# Side-chain substitutions in an antibody Fv directed at Transporter

The target was a protein designated Transporter, possibly a single domain of it.

Target sequence: MESQPNNPLHGKTLEAILNELVDYYGWEQMGYYVNINSFQHEPSVKSSLNFLRKTPWARKKVEDLYLKMQERK

Starting Fv, with heavy (HC) and light (LC) chains each numbered sequentially: VH: EVKLVESEGGLVQPGSSMKFSCTASGFTFNLYNMAWVRQVPGKGLEWVANIGIFGKYTDYLDSLKSRFIISRDNAKNILYLQMSSLKSEDTATYYCARDDGPRGFKYWGQGTTLTVSS VL: DIVMTQSQKFMSTSVGDRVSVTCKASQNIGNLLAWYQQKPGQSPKALIYSASTRFSGVPDRFTGSGSGTDFTLTINNVQSEDLAYFCQQTYDNRATFGGGTKLEIK

This is the structural model for those sequences.
């Protein structure tokens, strides 16, 4: 983890990643790019975070979206 | 019923400042990005700024970013646009809009008119 | 910024006609395009998103098509109240619009 300083995910919690993504994209774009129910129906950071911690494929999609967001900045 | 209601417009002199507010109701305000879009009389629509759901992300039309500040108060369901160093080319009707991302701007306010004239 | 071009600023037509309004994006935006209608003195009204999907309550006489860079709004059975149409890319957060196409009813 600390051996990869070029990794945009380095030192970021999943919560921090999700907060940045949601503020940048909004819940509509999040639901468009990552098709999970917690982004589309009564979305919240808390419920989405709980789901992502339990669901590796969804977490990976969120992390990949974060990397793409950083390239667009 | 979704409603977006902009504050009253006005006539101001060049160099003045003005602040618009937009009161939102009928939806959960803090779940949606918001935007300001303006329209010069007889002309097309021009995106001015948008703001993320937490108010940290903002973006502006490049020519406006030194003079315009978008902000929001999620406790009061109000979107703001602070405009400074106003120029005659800022004369337009300003619309508050809900940003539905890939689905565009589904809901618009009635518009409020700013006139910047000597 | 993604530039949206509506090459026809004005189009003459008659009530009952079929008319096509075009929009071109300066880059590939997939299907991420919305269409709006604006009547005089009114706010824009959302018609279509994702290039071809009508918003609820929009009559089926409005049909969107295209992808990539070239998009068309087809209006069947033009009404006396059909006035101005704008395209807008929904690809990124900087929501650029086309210049608009105004129908002139003769």
């Amino acid at each position: 983890m600390e051996s990869q300083p070029n990794n945009p995910l380095h030192g970021k919690t999943l919560e921090a990643i999700l907060n940045e993504l949601v503020d940048y994209y909004g819940w509509e774009q999040m639901g468009y790019y990552v098709n999970i129910n917690s982004f589309q129906h009564e979305p919240s950071v808390k419920s989405s975070l709980n789901f992502l911690r339990k669901t590796p494929w969804a977490r990976k999609k969120v992390e990949d979206l974060y990397l793409k967001m950083q390239e667009r900045k | 019923e979704v409603k977006l209601v902009e504050s009253e417009g006005g006539l101001v002199q060049p160099g003045s400042s003005m602040k618009f507010s937009c009161t939102a109701s009928g939806f959960t305000f803090n779940l949606y990005n918001m935007a300001w879009v303006r329209q010069v009389p007889g002309k097309g629509l021009e995106w001015v700024a948008n703001i993320g759901i937490f108010g940290k992300y903002t973006d502006y039309l490049d020519s406006l970013k030194s003079r315009f500040i978008i902000s929001r108060d999620n406790a009061k369901n109000i979107l703001y646009l602070q405009m400074s160093s106003l120029k005659s080319e800022d004369t337009a009707t300003y619309y508050c809009a809900r940003d539905d991302g890939p689905r565009g701007f589904k809901y618009w306010g009635q518009g409020t008119t700013l006139t910047v004239s000597s | 910024d993604i530039v949206m071009t509506q090459s026809q600023k004005f189009m003459s037509t008659s009530v009952g006609d079929r008319v096509s309004v075009t929009c071109k994006a300066s880059q590939n935006i997939g299907n991420l395009l919305a269409w709006y209608q604006q009547k005089p003195g009114q706010s824009p009204k959302a018609l279509i998103y994702s290039a071809s999907t009508r918003f609820s309550g929009v009559p089926d006489r409005f049909t969107g098509s295209g992808s990539g860079t070239d998009f068309t709004l087809t209006i069947n059975n033009v009404q006396s109240e059909d006035l101005a149409y704008f395209c807008q890319q929904t690809y990124d957060n900087r929501a650029t619009f086309g210049g608009g196409t105004k129908l002139e009813i003769k």

Nothing was measured experimentally; all structures and binding effects are computational predictions.

## The heavy-chain loops facing target residues 22 to 32

The first mutant changed HC asparagine 33 to tyrosine in CDR-H1, where the asparagine had only grazed the target from Val22 to Gly26. This binder was predicted to bind far less avidly than the starting design, which remained the baseline. No reliable binding pose emerged, suggesting that a broad, rigid ring could not be accommodated so close to this stretch of the target.

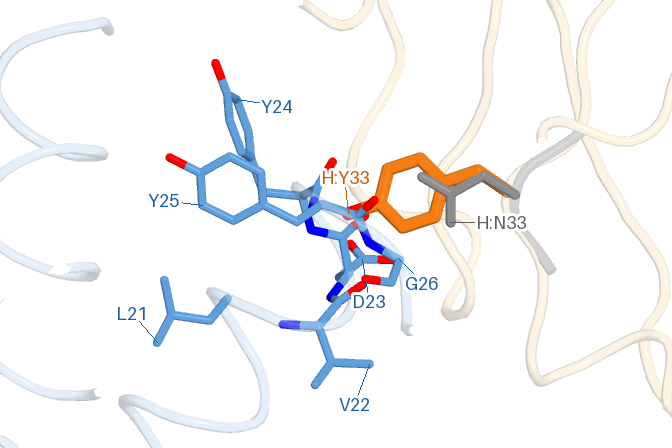
HC asparagine 33 to tyrosine, overlaid on the earlier design's pose near target Leu21 to Gly26, with the old side chain gray, the new one orange and target residues blue. Dashes in these pictures mark polar contacts in a single prediction; the text follows the consensus of the predictions, so the two can differ.

In CDR-H2, HC tyrosine 57 was changed to histidine. The tyrosine had rested against target Asp23 and Tyr24 and hydrogen bonded to Asp23 through its backbone. The mutant was modelled as neither appreciably stronger nor weaker, and was not retained. Histidine made the same contacts, so a smaller aromatic ring appeared sufficient.

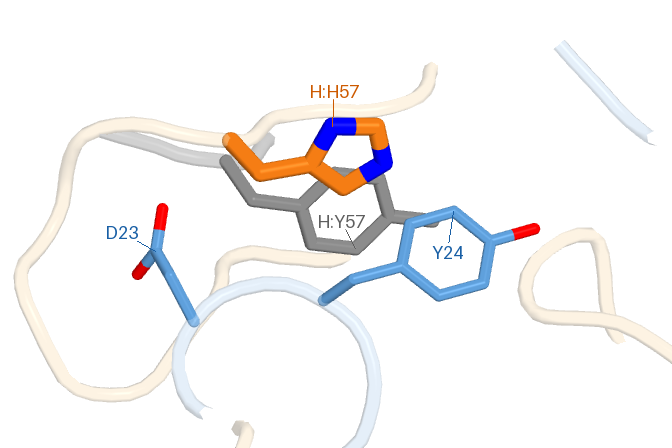
HC tyrosine 57 to histidine, with target Asp23 and Tyr24.

The same loop received the substitution of HC phenylalanine 54 to leucine, replacing a residue that lay against target Val22 and Asp23 and made a backbone hydrogen bond to Asp23. Afterwards the binder was expected to bind about as strongly as before, and the baseline stood. Leucine kept the Asp23 contacts but lost Val22, while the HC Gly55 backbone gained a bond to Asp23, perhaps offsetting the loss.

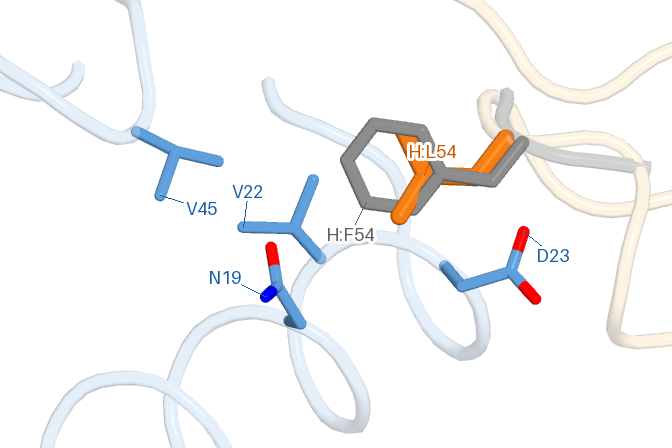
HC phenylalanine 54 to leucine, with target Asn19, Val22, Asp23 and Val45.

In CDR-H3, HC proline 102, which leaned on target Gln29 and Tyr32, was changed to glycine. Compared with the baseline, this produced looser predicted binding, and the mutant was set aside. It could not be placed on the target with confidence. Glycine offers no side chain for packing and frees a backbone that proline restrains, and either effect may have contributed.

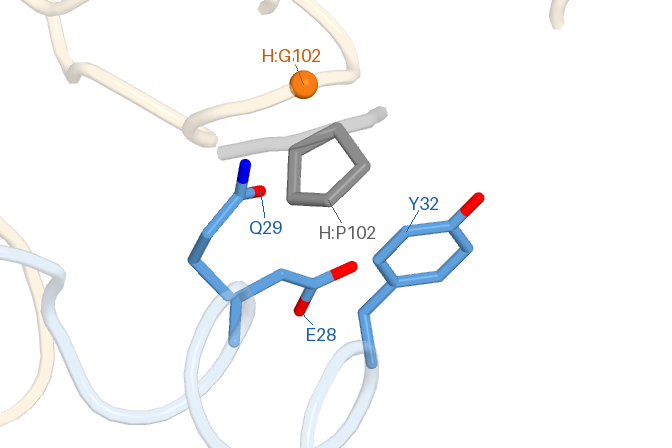
HC proline 102 to glycine, with target Glu28, Gln29 and Tyr32.

The next mutant changed HC proline 102 to arginine, again replacing the ring that met target Gln29 and Tyr32. This made the modelled binder stick more tightly, and it became the baseline. Arginine packed against Tyr32 alone. Its long chain and flat, cationic guanidinium group can both associate with an aromatic ring, which plausibly suited Tyr32 better than the compact proline did.

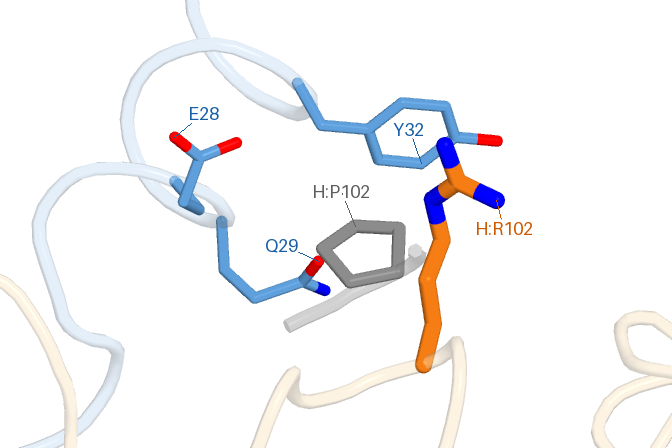
HC proline 102 to arginine, with target Glu28, Gln29 and Tyr32.

HC arginine 102, now lying against target Tyr32, was then changed to leucine. Predicted binding went down, so arginine was kept. Leucine touched both Gln29 and Tyr32, but HC Asp100 came close to the similarly charged target Glu28. Aliphatic packing apparently could not replace a planar group, and removing the positive charge may have left the two acids less well compensated.

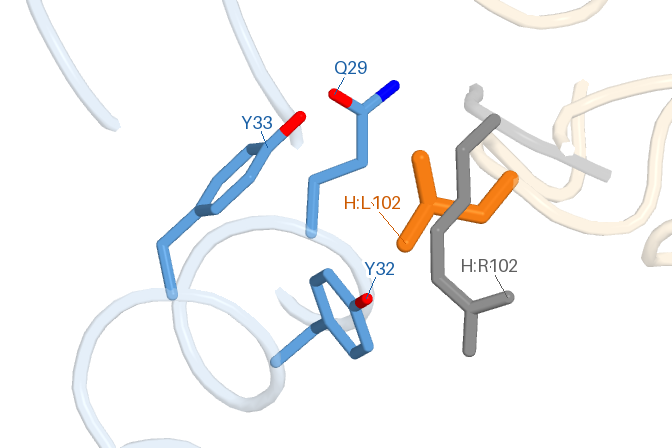
HC arginine 102 to leucine, with target Gln29, Tyr32 and Tyr33.

## Around target Asp23, Tyr24 and Trp27

In CDR-L3, LC asparagine 93 was changed to proline. The asparagine had packed against target Tyr24 and hydrogen bonded to its backbone. The mutant was expected to bind about as avidly as the baseline and was not carried forward. Proline kept the packing without the bond. Compensation may have come from elsewhere: HC Asn33 bonded to the target Asp23 backbone, HC Phe54 reached target Val45, and the HC Arg102 backbone bonded to target Glu28.

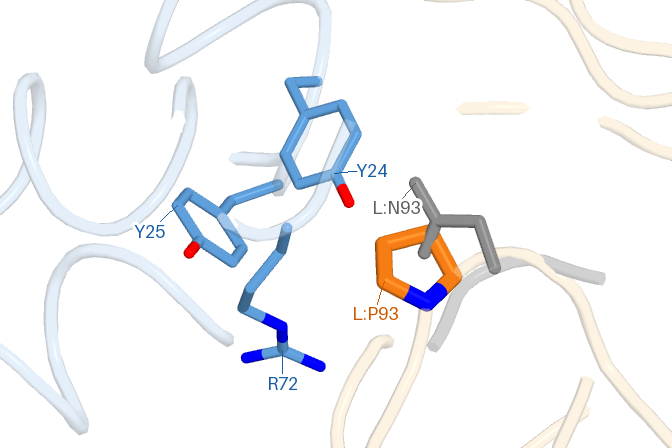
LC asparagine 93 to proline, with target Tyr24, Tyr25 and Arg72.

HC glycine 52, a CDR-H2 residue in only marginal contact with target Asp23, was changed to arginine. The mutant was by far the weaker predicted binder and was discarded. No dependable complex was obtained. Although a positive charge might seem to complement Asp23, there was probably no room for so large a side chain, or the loop needed a conformation accessible to glycine.

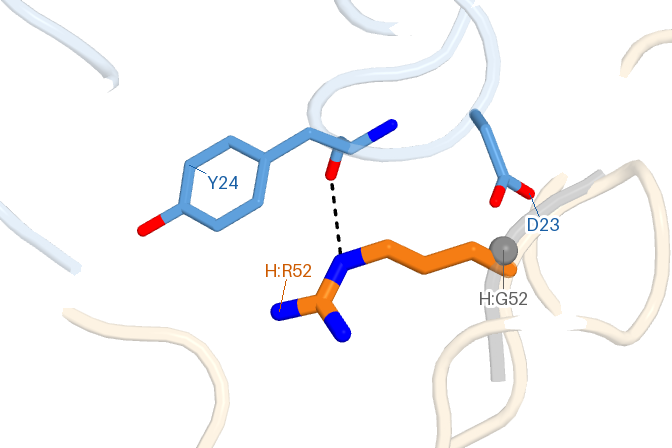
HC glycine 52 to arginine, with target Asp23 and Tyr24.

A double mutant combined HC leucine 31 to methionine with HC tyrosine 57 to phenylalanine. Leu31, in CDR-H1, had rested on target Trp27, while Tyr57 engaged target Asp23 and Tyr24. Following these substitutions the binder was predicted to bind more weakly, and neither was kept. Methionine touched Trp27 and also target Pro43, and phenylalanine preserved the tyrosine's contacts. The contacts therefore did not explain the decline, nor could it be assigned to either substitution.

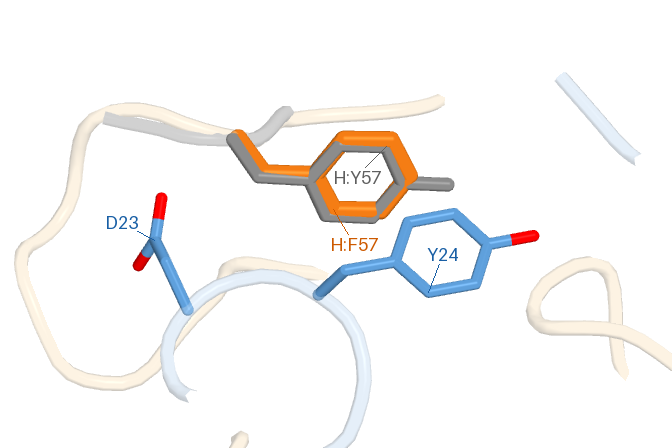
HC tyrosine 57 to phenylalanine, with target Asp23 and Tyr24.

## CDR-H1 and CDR-H3 beside target Tyr24 to Gln29

HC tyrosine 32, which brushed target Glu28 from CDR-H1, was changed to aspartate. This produced much looser computed binding than the baseline, and tyrosine stayed. The mutant had no well-defined pose. A carboxylate near Glu28 would be expected to repel it, and the lost ring may also have supported the binder's own loops.

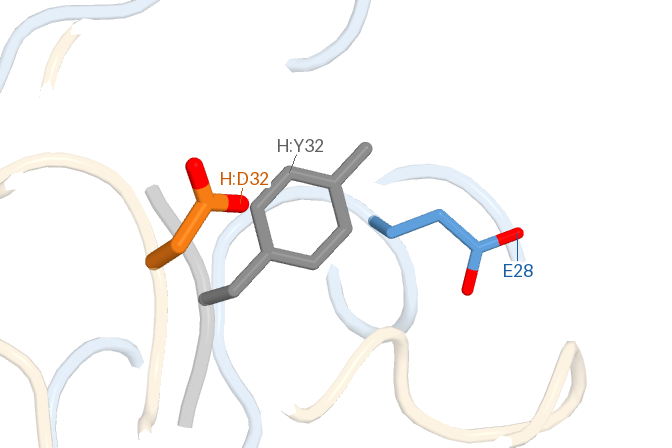
HC tyrosine 32 to aspartate, with target Glu28.

In CDR-H3, HC glycine 101, which had scarcely reached target Gln29, was changed to isoleucine. The substitution made the modelled binder hold on less tightly and was dropped. Isoleucine did pack against Gln29, so added contact was not enough; a branched side chain may have restricted a turn that glycine formed easily.

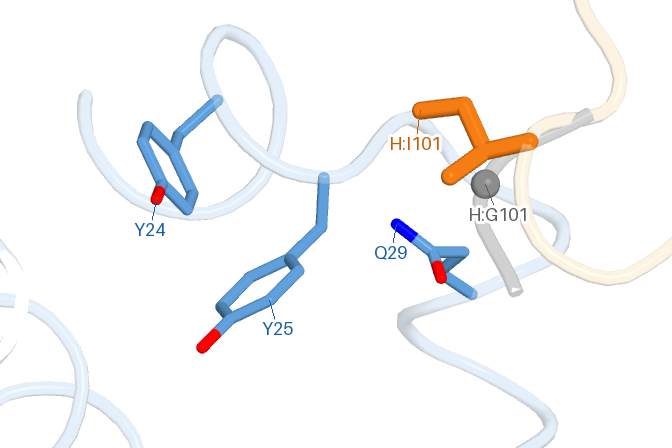
HC glycine 101 to isoleucine, with target Tyr24, Tyr25 and Gln29.

HC asparagine 33, which in the current baseline hydrogen bonded to the target Tyr24 backbone, was next changed to lysine. Predicted binding went up, and this mutant became the baseline. Lysine bonded to the backbones of target Tyr24 and Tyr25 and to Gln29, and packed along Tyr25 and Gly26. The backbones of HC Ile53 and Gly55 gained bonds to target Asp23 and HC Phe54 met target Val45, although HC Tyr57 stopped packing against Asp23.

A target helix ends at Tyr25, and the exposed carbonyls at such a terminus favor a positive hydrogen-bond donor. A slender, flexible lysine could probably reach them through a space that had excluded tyrosine.

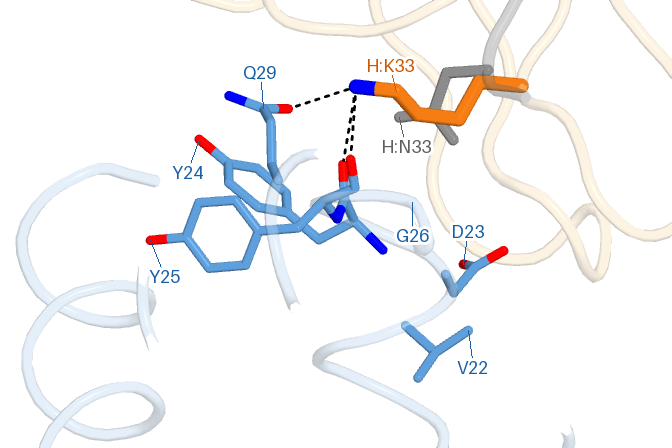
HC asparagine 33 to lysine, with target Val22 to Gly26 and Gln29.

## The CDR-H2 and CDR-L3 sides of the site

HC phenylalanine 54 was changed to glutamine. By this stage it contacted target Asn19, Val22, Asp23 and Val45, with its backbone bonded to Asp23. The mutant was predicted to bind less avidly than the baseline and was not adopted. Glutamine retained the Asp23 contacts and hydrogen bonded to Asn19, but left both valines. At target Glu28, HC Arg103 gained a salt bridge while HC Arg102 lost its packing and backbone bond. Since leucine had been tolerated earlier, the position seemed to prefer a hydrophobic side chain.

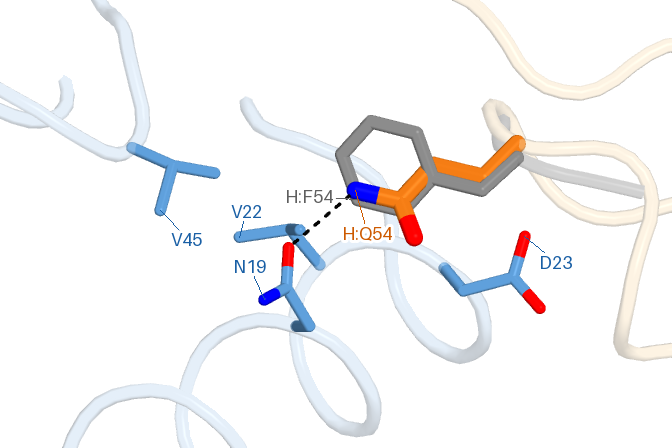
HC phenylalanine 54 to glutamine, with target Asn19, Val22, Asp23 and Val45.

In CDR-L3, LC aspartate 92, which lay just within reach of target Arg72, was changed to proline. The mutant was computed to be neither clearly stronger nor weaker, leaving the baseline unchanged. Proline settled against target Tyr25, while HC Lys33 lost its bond to target Gln29. These effects may have roughly cancelled.

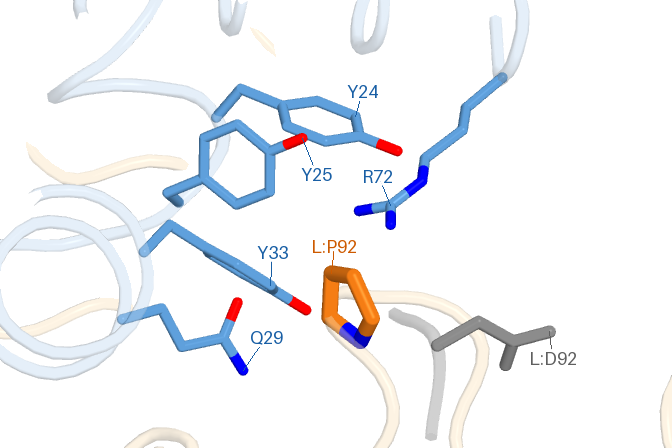
LC aspartate 92 to proline, with target Tyr25, Gln29 and Arg72.

Two CDR-H2 substitutions were made together, HC isoleucine 53 to tyrosine and HC tyrosine 57 to asparagine. Ile53 had packed against target Gly26 and Trp27, Tyr57 against target Tyr24, and both backbones had bonded to target Asp23. The resulting binder was expected to bind far more weakly and was rejected. Its placement on the target was uncertain. Crowding at position 53, loss of the ring at 57, or both could have disturbed the loop's hold on Asp23.

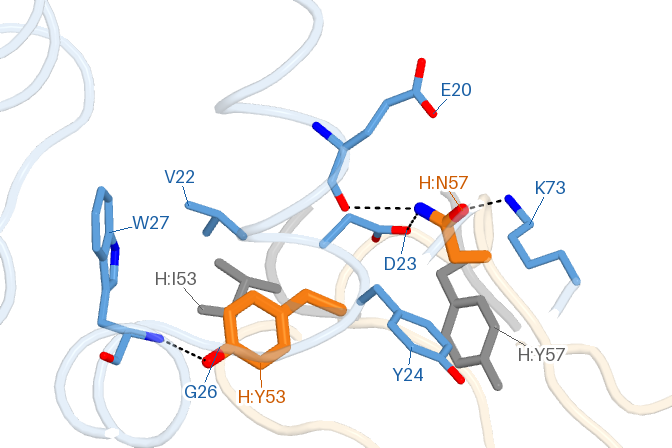
HC isoleucine 53 to tyrosine and HC tyrosine 57 to asparagine, with target Val22, Asp23, Tyr24, Gly26 and Trp27.

HC tyrosine 57 was then changed to leucine on its own, replacing the ring that lay on target Tyr24. Relative to the baseline this produced far looser predicted binding, and tyrosine was retained. Leucine kept the backbone bond to target Asp23 and packed against Asp23 and Tyr24. Elsewhere, HC Phe54 left target Val45, and the backbone bonds from HC Gly55 to Asp23 and HC Arg102 to target Glu28 disappeared, although HC Arg103 engaged Glu28 and LC Asn93 met Tyr24. Given the tolerance of histidine, a flat ring here may have helped to seat the whole binder.

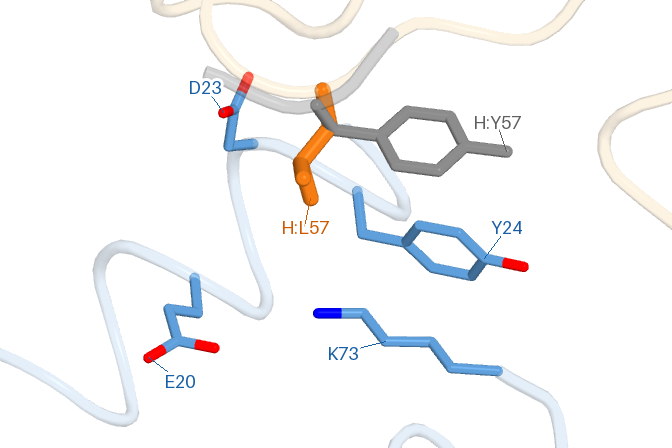
HC tyrosine 57 to leucine, with target Glu20, Asp23, Tyr24 and Lys73.

## CDR-H3 and CDR-L3 near target Gln29, Tyr32 and Arg72

HC glycine 101, in glancing contact with target Glu28 and Gln29, was changed to lysine. This made the binder stick less tightly in the prediction, so glycine remained. Lysine packed against Gln29 but brought its positive charge near target Arg72. HC Lys33 lost its bonds to target Tyr25 and Gln29, the HC Arg102 backbone bond moved from Glu28 to Gln29, and HC Arg103 paired with Glu28. As isoleucine had also been unfavorable, side-chain bulk was the likely common cause, perhaps compounded here by repulsion.

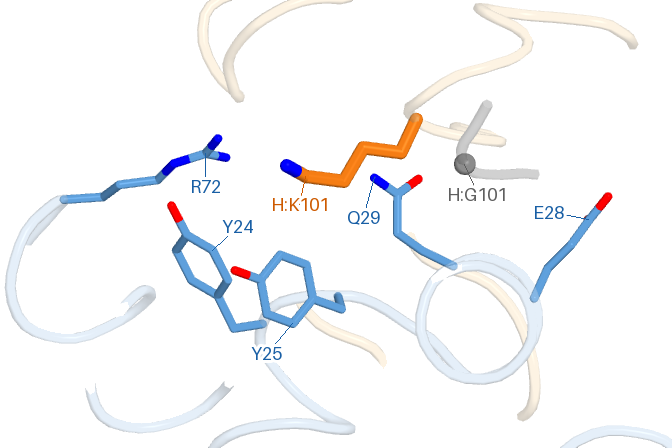
HC glycine 101 to lysine, with target Tyr25, Glu28, Gln29 and Arg72.

Another mutant paired HC arginine 102 to tyrosine with LC aspartate 92 to proline. Arg102 had packed against target Glu28 and Tyr32, holding Glu28 through a salt bridge and a backbone bond, whereas Asp92 only skimmed target Arg72. With both substitutions applied, predicted binding went up, and the mutant became the baseline.

HC Tyr102 lay against target Tyr32 and bonded through its backbone to target Gln29, while LC Pro92 contacted target Tyr25 and Gln29. LC Leu32 also reached target Tyr32, and HC Lys33 and LC Asn93 packed against target Tyr24. Lys33 gave up its bonds to Tyr25 and Gln29, and HC Phe54 left target Val45. Because the proline alone had been neutral, the gain probably depended on the tyrosine, plausibly through aromatic packing, although cooperation between the two could not be excluded.

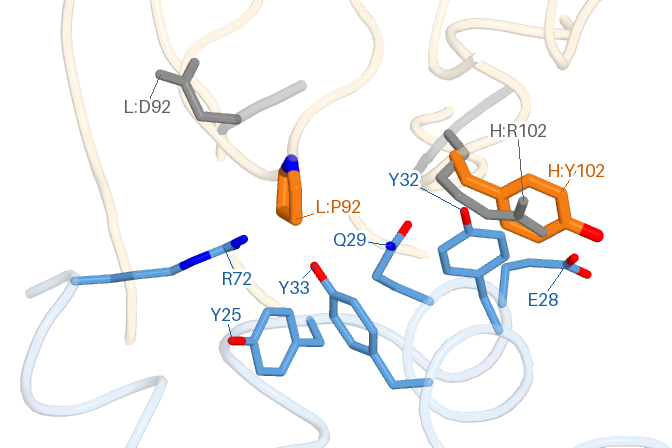
HC arginine 102 to tyrosine and LC aspartate 92 to proline, with target Tyr25, Glu28, Gln29, Tyr32 and Arg72.

## The interface as a whole

This last mutant was the best design overall, carrying HC Lys33, HC Tyr102 and LC Pro92. It was predicted to bind far better than the starting Fv, and its interface was modelled with confidence.

Final sequence: VH: EVKLVESEGGLVQPGSSMKFSCTASGFTFNLYKMAWVRQVPGKGLEWVANIGIFGKYTDYLDSLKSRFIISRDNAKNILYLQMSSLKSEDTATYYCARDDGYRGFKYWGQGTTLTVSS VL: DIVMTQSQKFMSTSVGDRVSVTCKASQNIGNLLAWYQQKPGQSPKALIYSASTRFSGVPDRFTGSGSGTDFTLTINNVQSEDLAYFCQQTYPNRATFGGGTKLEIK

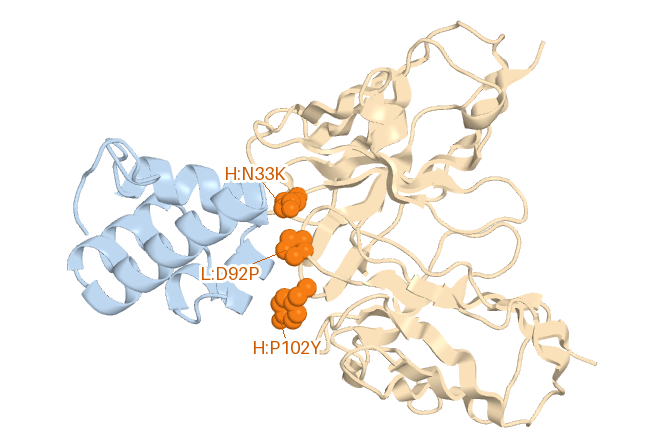
The final complex, with the target pale blue, the binder pale orange and the side chains that differ from the start as orange spheres.

The predictions favored a binder that held target Asp23 through the backbone of HC residues 53 to 57, with a hydrophobic side chain at HC 54 and an aromatic one, tyrosine or histidine, at HC 57 against target Tyr24. HC Leu31 and Ile53 covered target Trp27, although neither was varied alone. At HC 33 they favored lysine, a slim, positive donor able to reach the backbone at the end of the target helix. At HC 102 they favored a large side chain with a planar group against target Tyr32: arginine or, better still in the company of LC Pro92, tyrosine. LC 92 and 93 were more permissive, each accepting proline.

The predictions disfavored large side chains in place of HC Gly52 or Gly101, tyrosine at HC 33, aspartate at HC 32 near target Glu28, glutamine at HC 54, leucine at HC 57, and glycine or leucine at HC 102. Several of the largest predicted losses arose at residues that had hardly contacted the target, so sparse contact was a poor sign that a position was free to change.